# A minibinder against a Triticum terpene synthase N-terminal domain

The starting design is an 84-residue minibinder that lays its second helix and the edge of its sheet against a largely helical target, a terpene synthase N-terminal domain-containing protein from Triticum. The sequence shown may be only one domain of that protein.

Target: MKTRRDKLKKDVLLLFKTCTNNLDRMTLVDVVQRLGIEHLFEEQTATALTDIHRSEFNSSNLHDVSLRFRLLREHGLWVSPGIHIHI

Starting design: QNLYELAEEYRAAGYREVFRETLDDDVVIVIWERRLSDGSRDYLVRFFDENGDVIQKGEAEVEPSASSFTMVKAAAQVVYERSQ

Here is the predicted structure of the unmutated complex.
Amino acid sequence: MKTRRDKLKKDVLLLFKTCTNNLDRMTLVDVVQRLGIEHLFEEQTATALTDIHRSEFNSSNLHDVSLRFRLLREHGLWVSPGIHIHI
Amino acid sequence: QNLYELAEEYRAAGYREVFRETLDDDVVIVIWERRLSDGSRDYLVRFFDENGDVIQKGEAEVEPSASSFTMVKAAAQVVYERSQ
């Protein structure tokens, strides 16, 4: 069981390492959070959110903007509220 | 809450089954997917014992991307192993 758990955890770690854009990074963080396993990936989540927070983000997609705002706020990283607030 | 009953309920709600696998200890993981009107994907994750009774639940709503299902599938399997 430990070998299978280590393999499955490594599969998720690989997903964090192979993200090439911020939407995928945000999606992965959201998925691990929603499924209740974020605590197993704290380092990867923190790194991903730091990268997302520091990146210049220019998107006209309301879902992308809302997702970024929610994730950063939920993890204590300050963002200016957008003019399109959907709660 | 039996697998057959939940599967019929989910199909009626517009979900389709996208993954099913029997794990160790005869636990079955099933993942359903539904496309929402805003283009996002809604995933239901359920774990069933050998009798088909639900023992664990999870859900995720994600933006559509080539990797969305892969992420949900990988994370869902970690959910089960966490509970061991």

Binder helix 2 runs from M71, against target D24, T27 and L28, to E81, which forms a salt bridge with target R4. In between, it meets the target's hydrophobic L8, V31, L35 and I37. On strand 4, binder A60 and V62 rest against target R34 and T27.

All structures and outcomes here are computed, with each design judged by a prediction model's interface score and none by experiment. Every change is made in the binder and compared with the parent sequence, the best design up to that point.

## Helix 2 and the nearby strands

Q77T, in helix 2, is inferior by the score. The glutamine lies against target L8, whereas with threonine the model cannot place the binder reliably. A short, β-branched side chain may reach less well and suit the helix less well. Q77 stays.

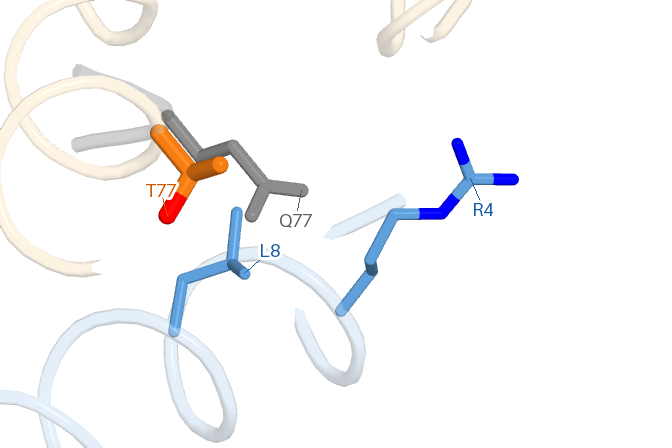
Q77T near target R4 and L8, with the old side chain gray, the new one orange and target residues blue. Each close-up shows one of several predicted models, with close polar atoms joined by dashes; the text goes by what most predictions agree on, which may be fewer bonds.

E59Y, on strand 4, leaves the score about level. Glutamate only grazes target R34 and L35, and tyrosine does the same, so the ring appears to find no useful surface. The parent sequence is kept.

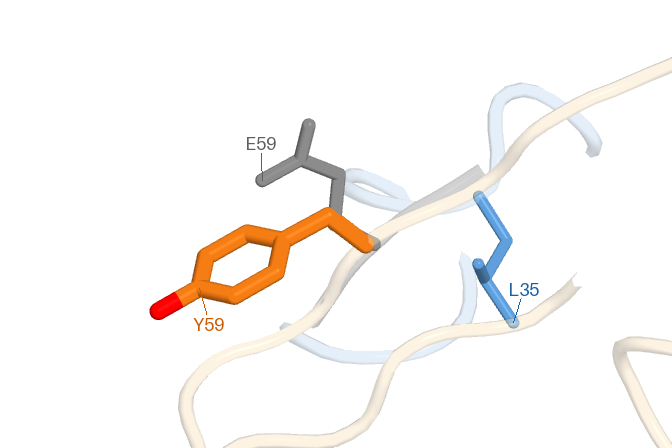
E59Y beside target L35.

The next design, V72I, is inferior by the score. Valine in helix 2 touches target V31, but isoleucine yields no dependable pose. Since the two differ by a single carbon, space here may be tight, and V72 is retained.

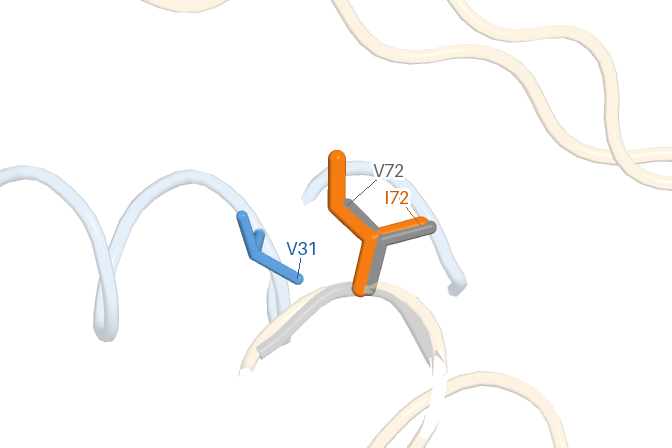
V72I beside target V31.

With A60I on strand 4, the score is essentially unchanged. Alanine meets target R34, and isoleucine extends to V31 and L35 as well, while binder E81 loses its packing against target R4. Gain and loss may offset each other, and the change is not adopted.

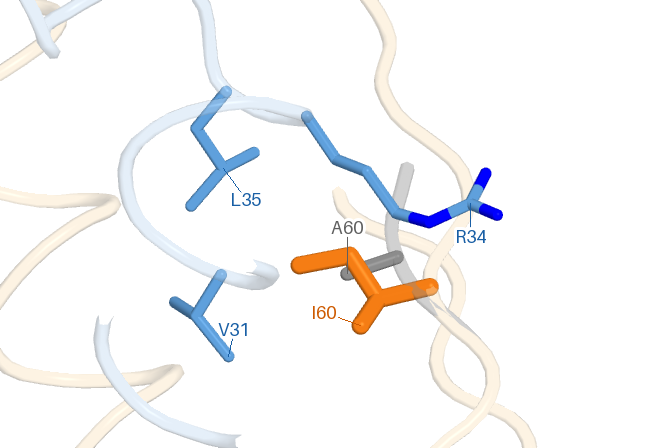
A60I with target V31, R34 and L35.

D24N, on binder strand 1, makes no real difference to the score. Both side chains only brush target R4. A salt bridge appears between binder E21 and that arginine, but it brings no net advantage, so the parent sequence stands.

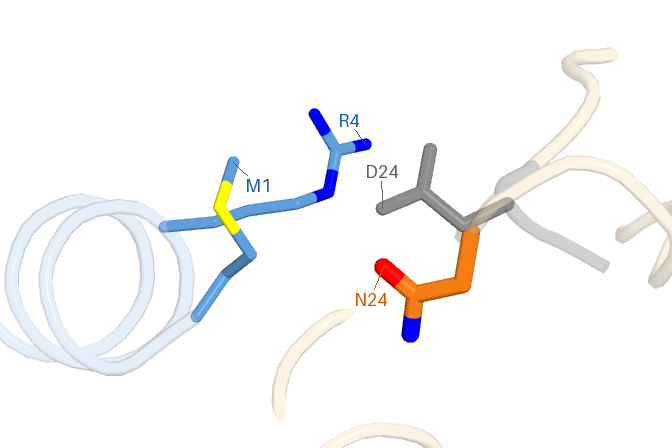
Binder change D24N near target M1 and R4.

## The face of helix 2

Together, A74V and V78L are far superior by the score. Alanine 74 merely skims target V12 and L15, while valine settles against V12. At 78, leucine keeps valine's contacts with target L8 and I37 and adds L40 and F41. The salt bridge from binder E21 to target R4 also forms.

The larger side chains plausibly fill a hydrophobic patch that was only partly covered, though neither change can be credited alone. This design becomes the parent sequence.

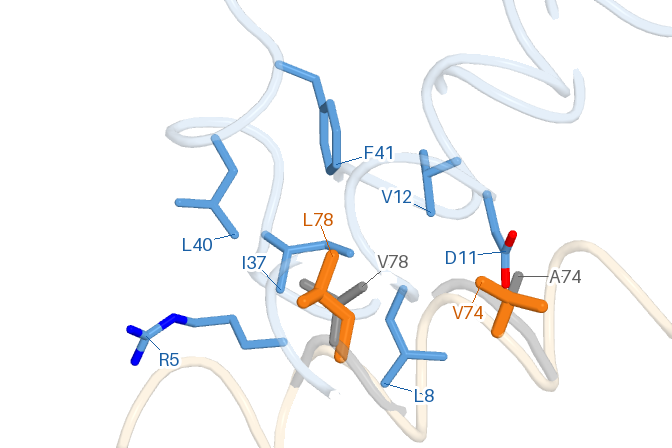
A74V and V78L among target L8, V12, I37, L40 and F41.

By the score, A75H is far inferior. The alanine sits just at the edge of contact with target V31, L35 and I37, and histidine leaves the binding pose uncertain. A bulky, polar ring probably cannot fit among these side chains. A75 remains.

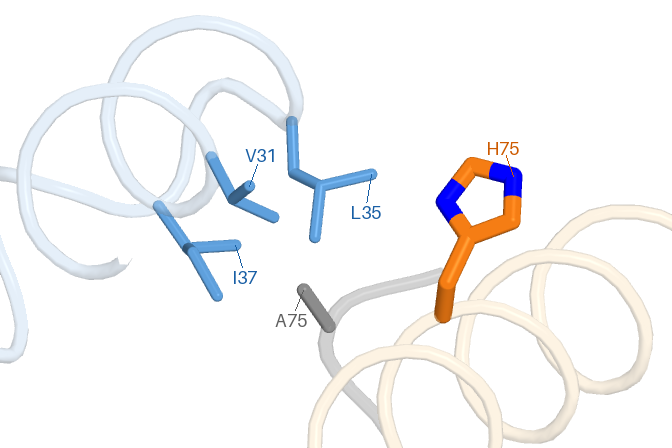
A75H facing target V31, L35 and I37.

Q77W proves far inferior by the score. Glutamine's contact with target L8 gives way to a complex the model cannot settle. With both threonine and tryptophan faring poorly, the site seems to prefer a slender, flexible side chain, and glutamine is kept.

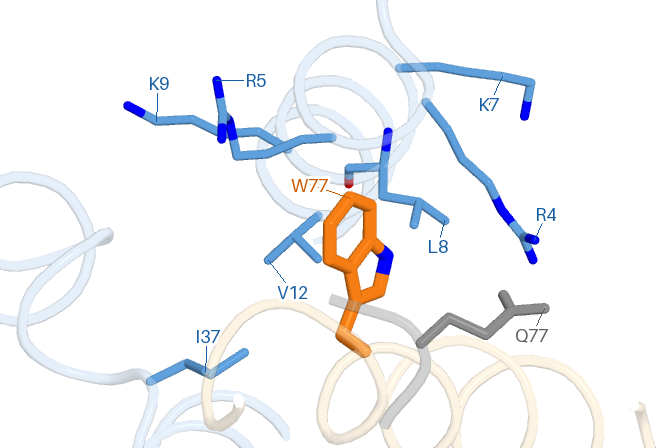
Q77W laid onto the earlier design's pose, near target R5, L8 and V12.

The score rates V74I inferior. Valine lies against target V12, whereas isoleucine meets D11 instead. Trading a hydrophobic partner for a charged one is a likely cost, so the parent sequence keeps V74.

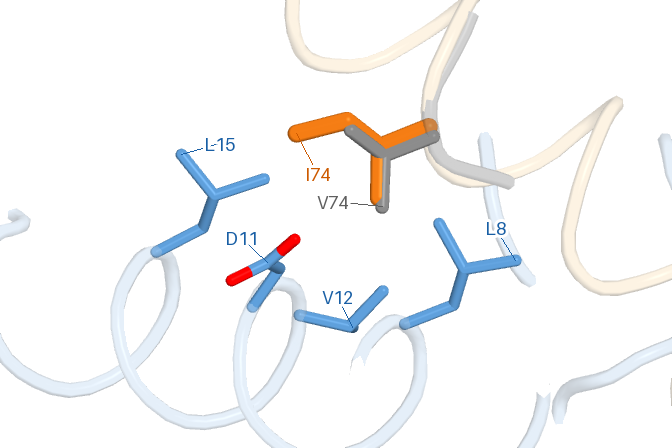
V74I with target L8, D11, V12 and L15.

## The sheet and position 71

A60I, now made alongside V74 and L78, is superior by the score. In this parent sequence alanine only skirts target V31 and R34, while isoleucine presses against both and against L35, although binder V72 loses its contact with V31. The added hydrocarbon probably covers the two hydrophobic residues and the arginine's aliphatic stem.

I60 joins the parent sequence. The same change was neutral earlier, which shows that a substitution's value can depend on the rest of the interface.

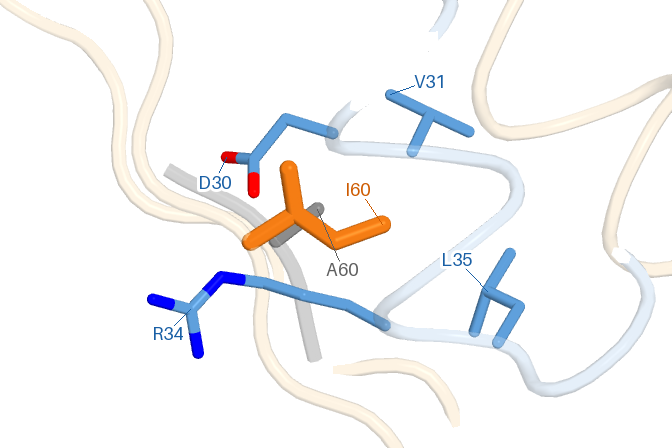
A60I against target D30, V31, R34 and L35.

M71P gives a design far inferior by the score. Methionine spans target D24, T27 and L28, but proline gives these up and touches L15. It lacks methionine's reach and restricts the backbone of helix 2, either of which could explain the loss. M71 stays.

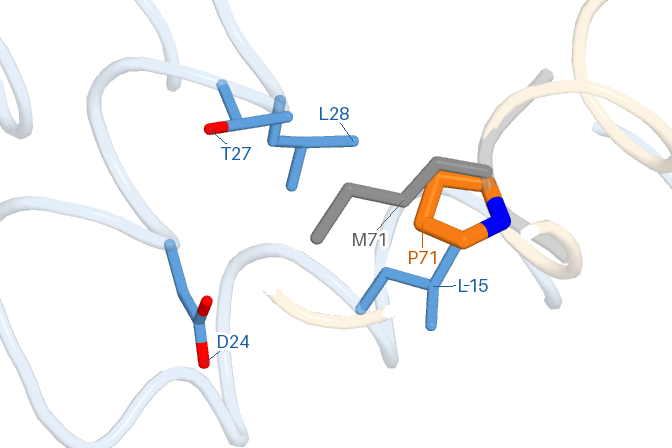
M71P with target L15, D24, T27 and L28.

E61I, on strand 4, comes out superior by the score. Glutamate makes only glancing contact with target D30 and H63, while the isoleucine design has a backbone hydrogen bond to H63. Binder S65 also gains a hydrogen bond to target D24, and binder V79 loses contact with target I37.

The isoleucine side chain does not make the new bond itself, so its effect may be indirect: β-branching suits a strand, and a negative charge near target D30 is removed. The parent sequence takes on I61.

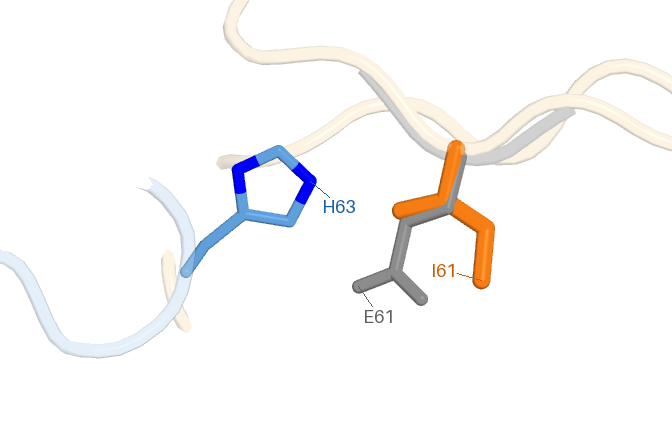
E61I beside target H63.

On strand 1, E21W is far inferior by the score. Glutamate forms a salt bridge with target R4, which tryptophan scarcely reaches. Binder I60 also loses target L35, and binder E63 loses target L23, suggesting a disturbance well beyond the missing charge pair. E21 is retained.

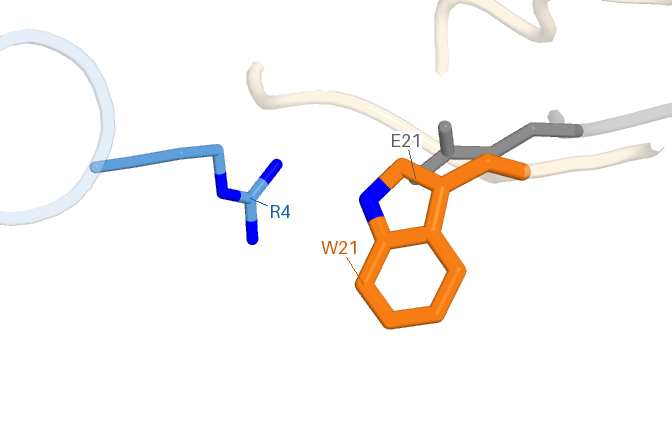
E21W near target R4.

I60F scores about the same as the parent sequence. Phenylalanine meets target V31, R34 and L35, just as isoleucine does. Binder Q56 gains a hydrogen bond to the backbone of target L35, binder E59 gains a backbone hydrogen bond to target R34, and binder I61 comes against target H63, while binder V45 loses target L35. The site apparently accepts either large hydrophobic residue, and I60 stays.

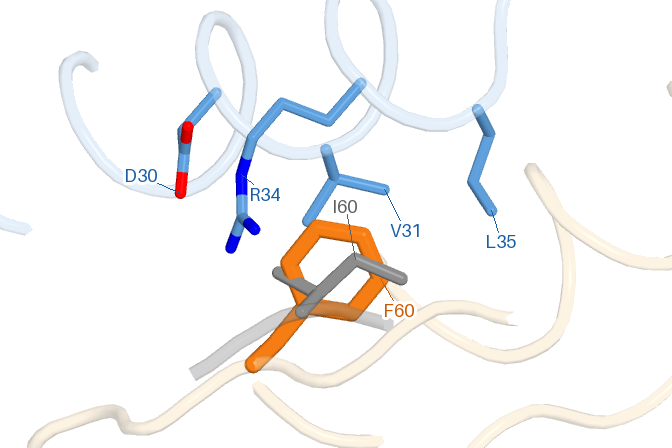
I60F against target D30, V31, R34 and L35.

## The rim and the middle of helix 2

Combining E59Q with R82V leaves the score much as it was. Position 59 stays at the fringe of target R34, while position 82, in helix 2, exchanges arginine's contact with target I37 for valine's with R5. Neither charge looks essential, although opposing effects could cancel. Neither change is kept.

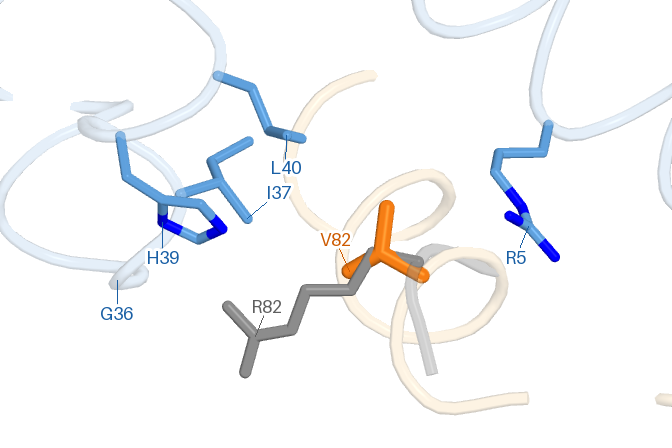
R82V with target R5, I37, H39 and L40.

A75L is far inferior by the score. Alanine lightly touches target V31, L35 and I37, and leucine produces no trustworthy pose. Leucine is hydrophobic and suits helices, so its failure alongside histidine's points to size as the problem. What looks like a gap may be room for only a methyl group, and alanine stays.

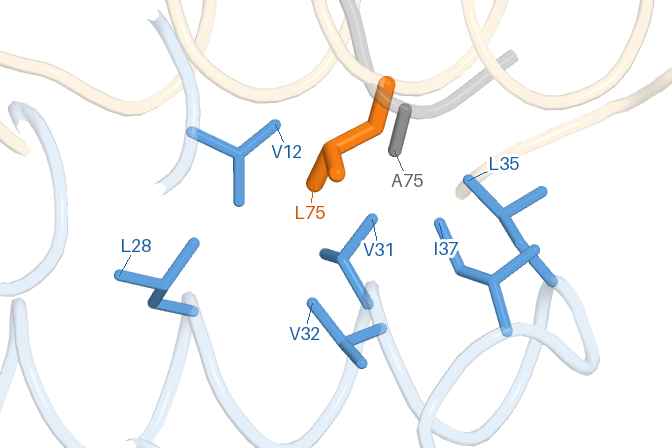
A75L among target L28, V31, V32, L35 and I37.

For Q84E, at the binder's C-terminus, the score hardly moves. Neither residue holds a lasting contact with the target, so the added charge presumably has nothing to act on. The parent sequence is unchanged.

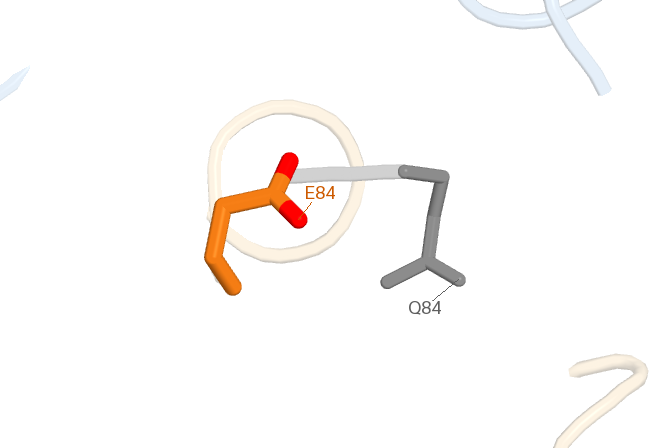
Q84E with the old binder laid onto the new pose, and no target residue close enough to draw.

The score places L78D far inferior to the parent sequence. Leucine nestles among target L8, I37, L40 and F41, whereas aspartate leaves the model unsure where the binder sits. Burying a carboxylate in that patch would cost it its water without offering a partner, the likely reason for the drop. L78 is kept.

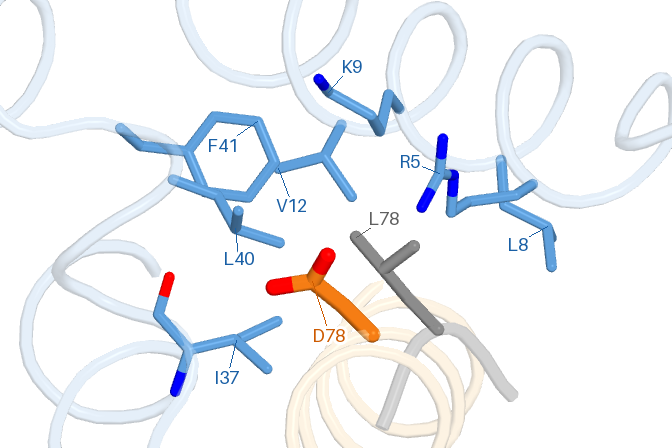
L78D laid onto the earlier design's pose, among target L8, I37, L40 and F41.

## What the target wants

The best design carries A60I, E61I, A74V and V78L. It is far superior to the starting design by the score, and its interface is predicted with confidence.

Final design: QNLYELAEEYRAAGYREVFRETLDDDVVIVIWERRLSDGSRDYLVRFFDENGDVIQKGEIIVEPSASSFTMVKVAAQLVYERSQ

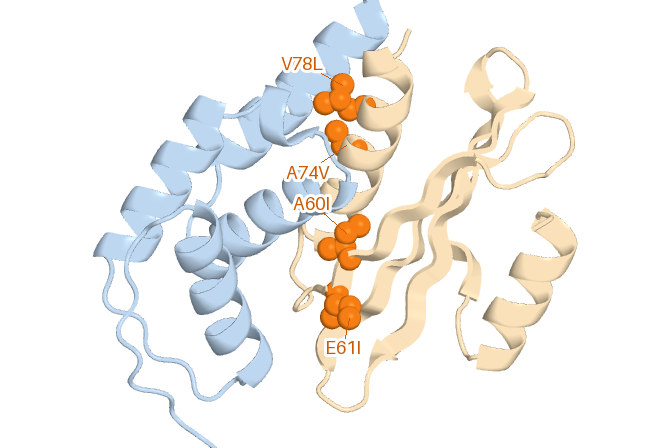
The final complex, with the target pale blue, the binder pale orange and side chains that differ from the start as orange spheres.

The predictions favor a closely fitted hydrophobic face on binder helix 2. That means leucine at 78 for the patch of target L8, I37, L40 and F41, paired with valine at 74, and methionine at 71 across target D24, T27 and L28. Between these, they favor keeping alanine at 75, valine at 72 and glutamine at 77.

On the sheet, they favor isoleucine or phenylalanine at 60 against target V31, R34 and L35, once V74 and L78 are present. Isoleucine is preferred at 61, where the backbone hydrogen-bonds to target H63. Binder E21 pairs with target R4, as does the untested E81, while the changes tried at binder positions 24, 59, 82 and 84 matter little.

The predictions argue against added bulk at 72 or 75, isoleucine at 74, threonine or tryptophan at 77, proline at 71, aspartate at 78 and tryptophan at 21. Hydrophobic side chains are expected to help only where their size matches the space the target offers.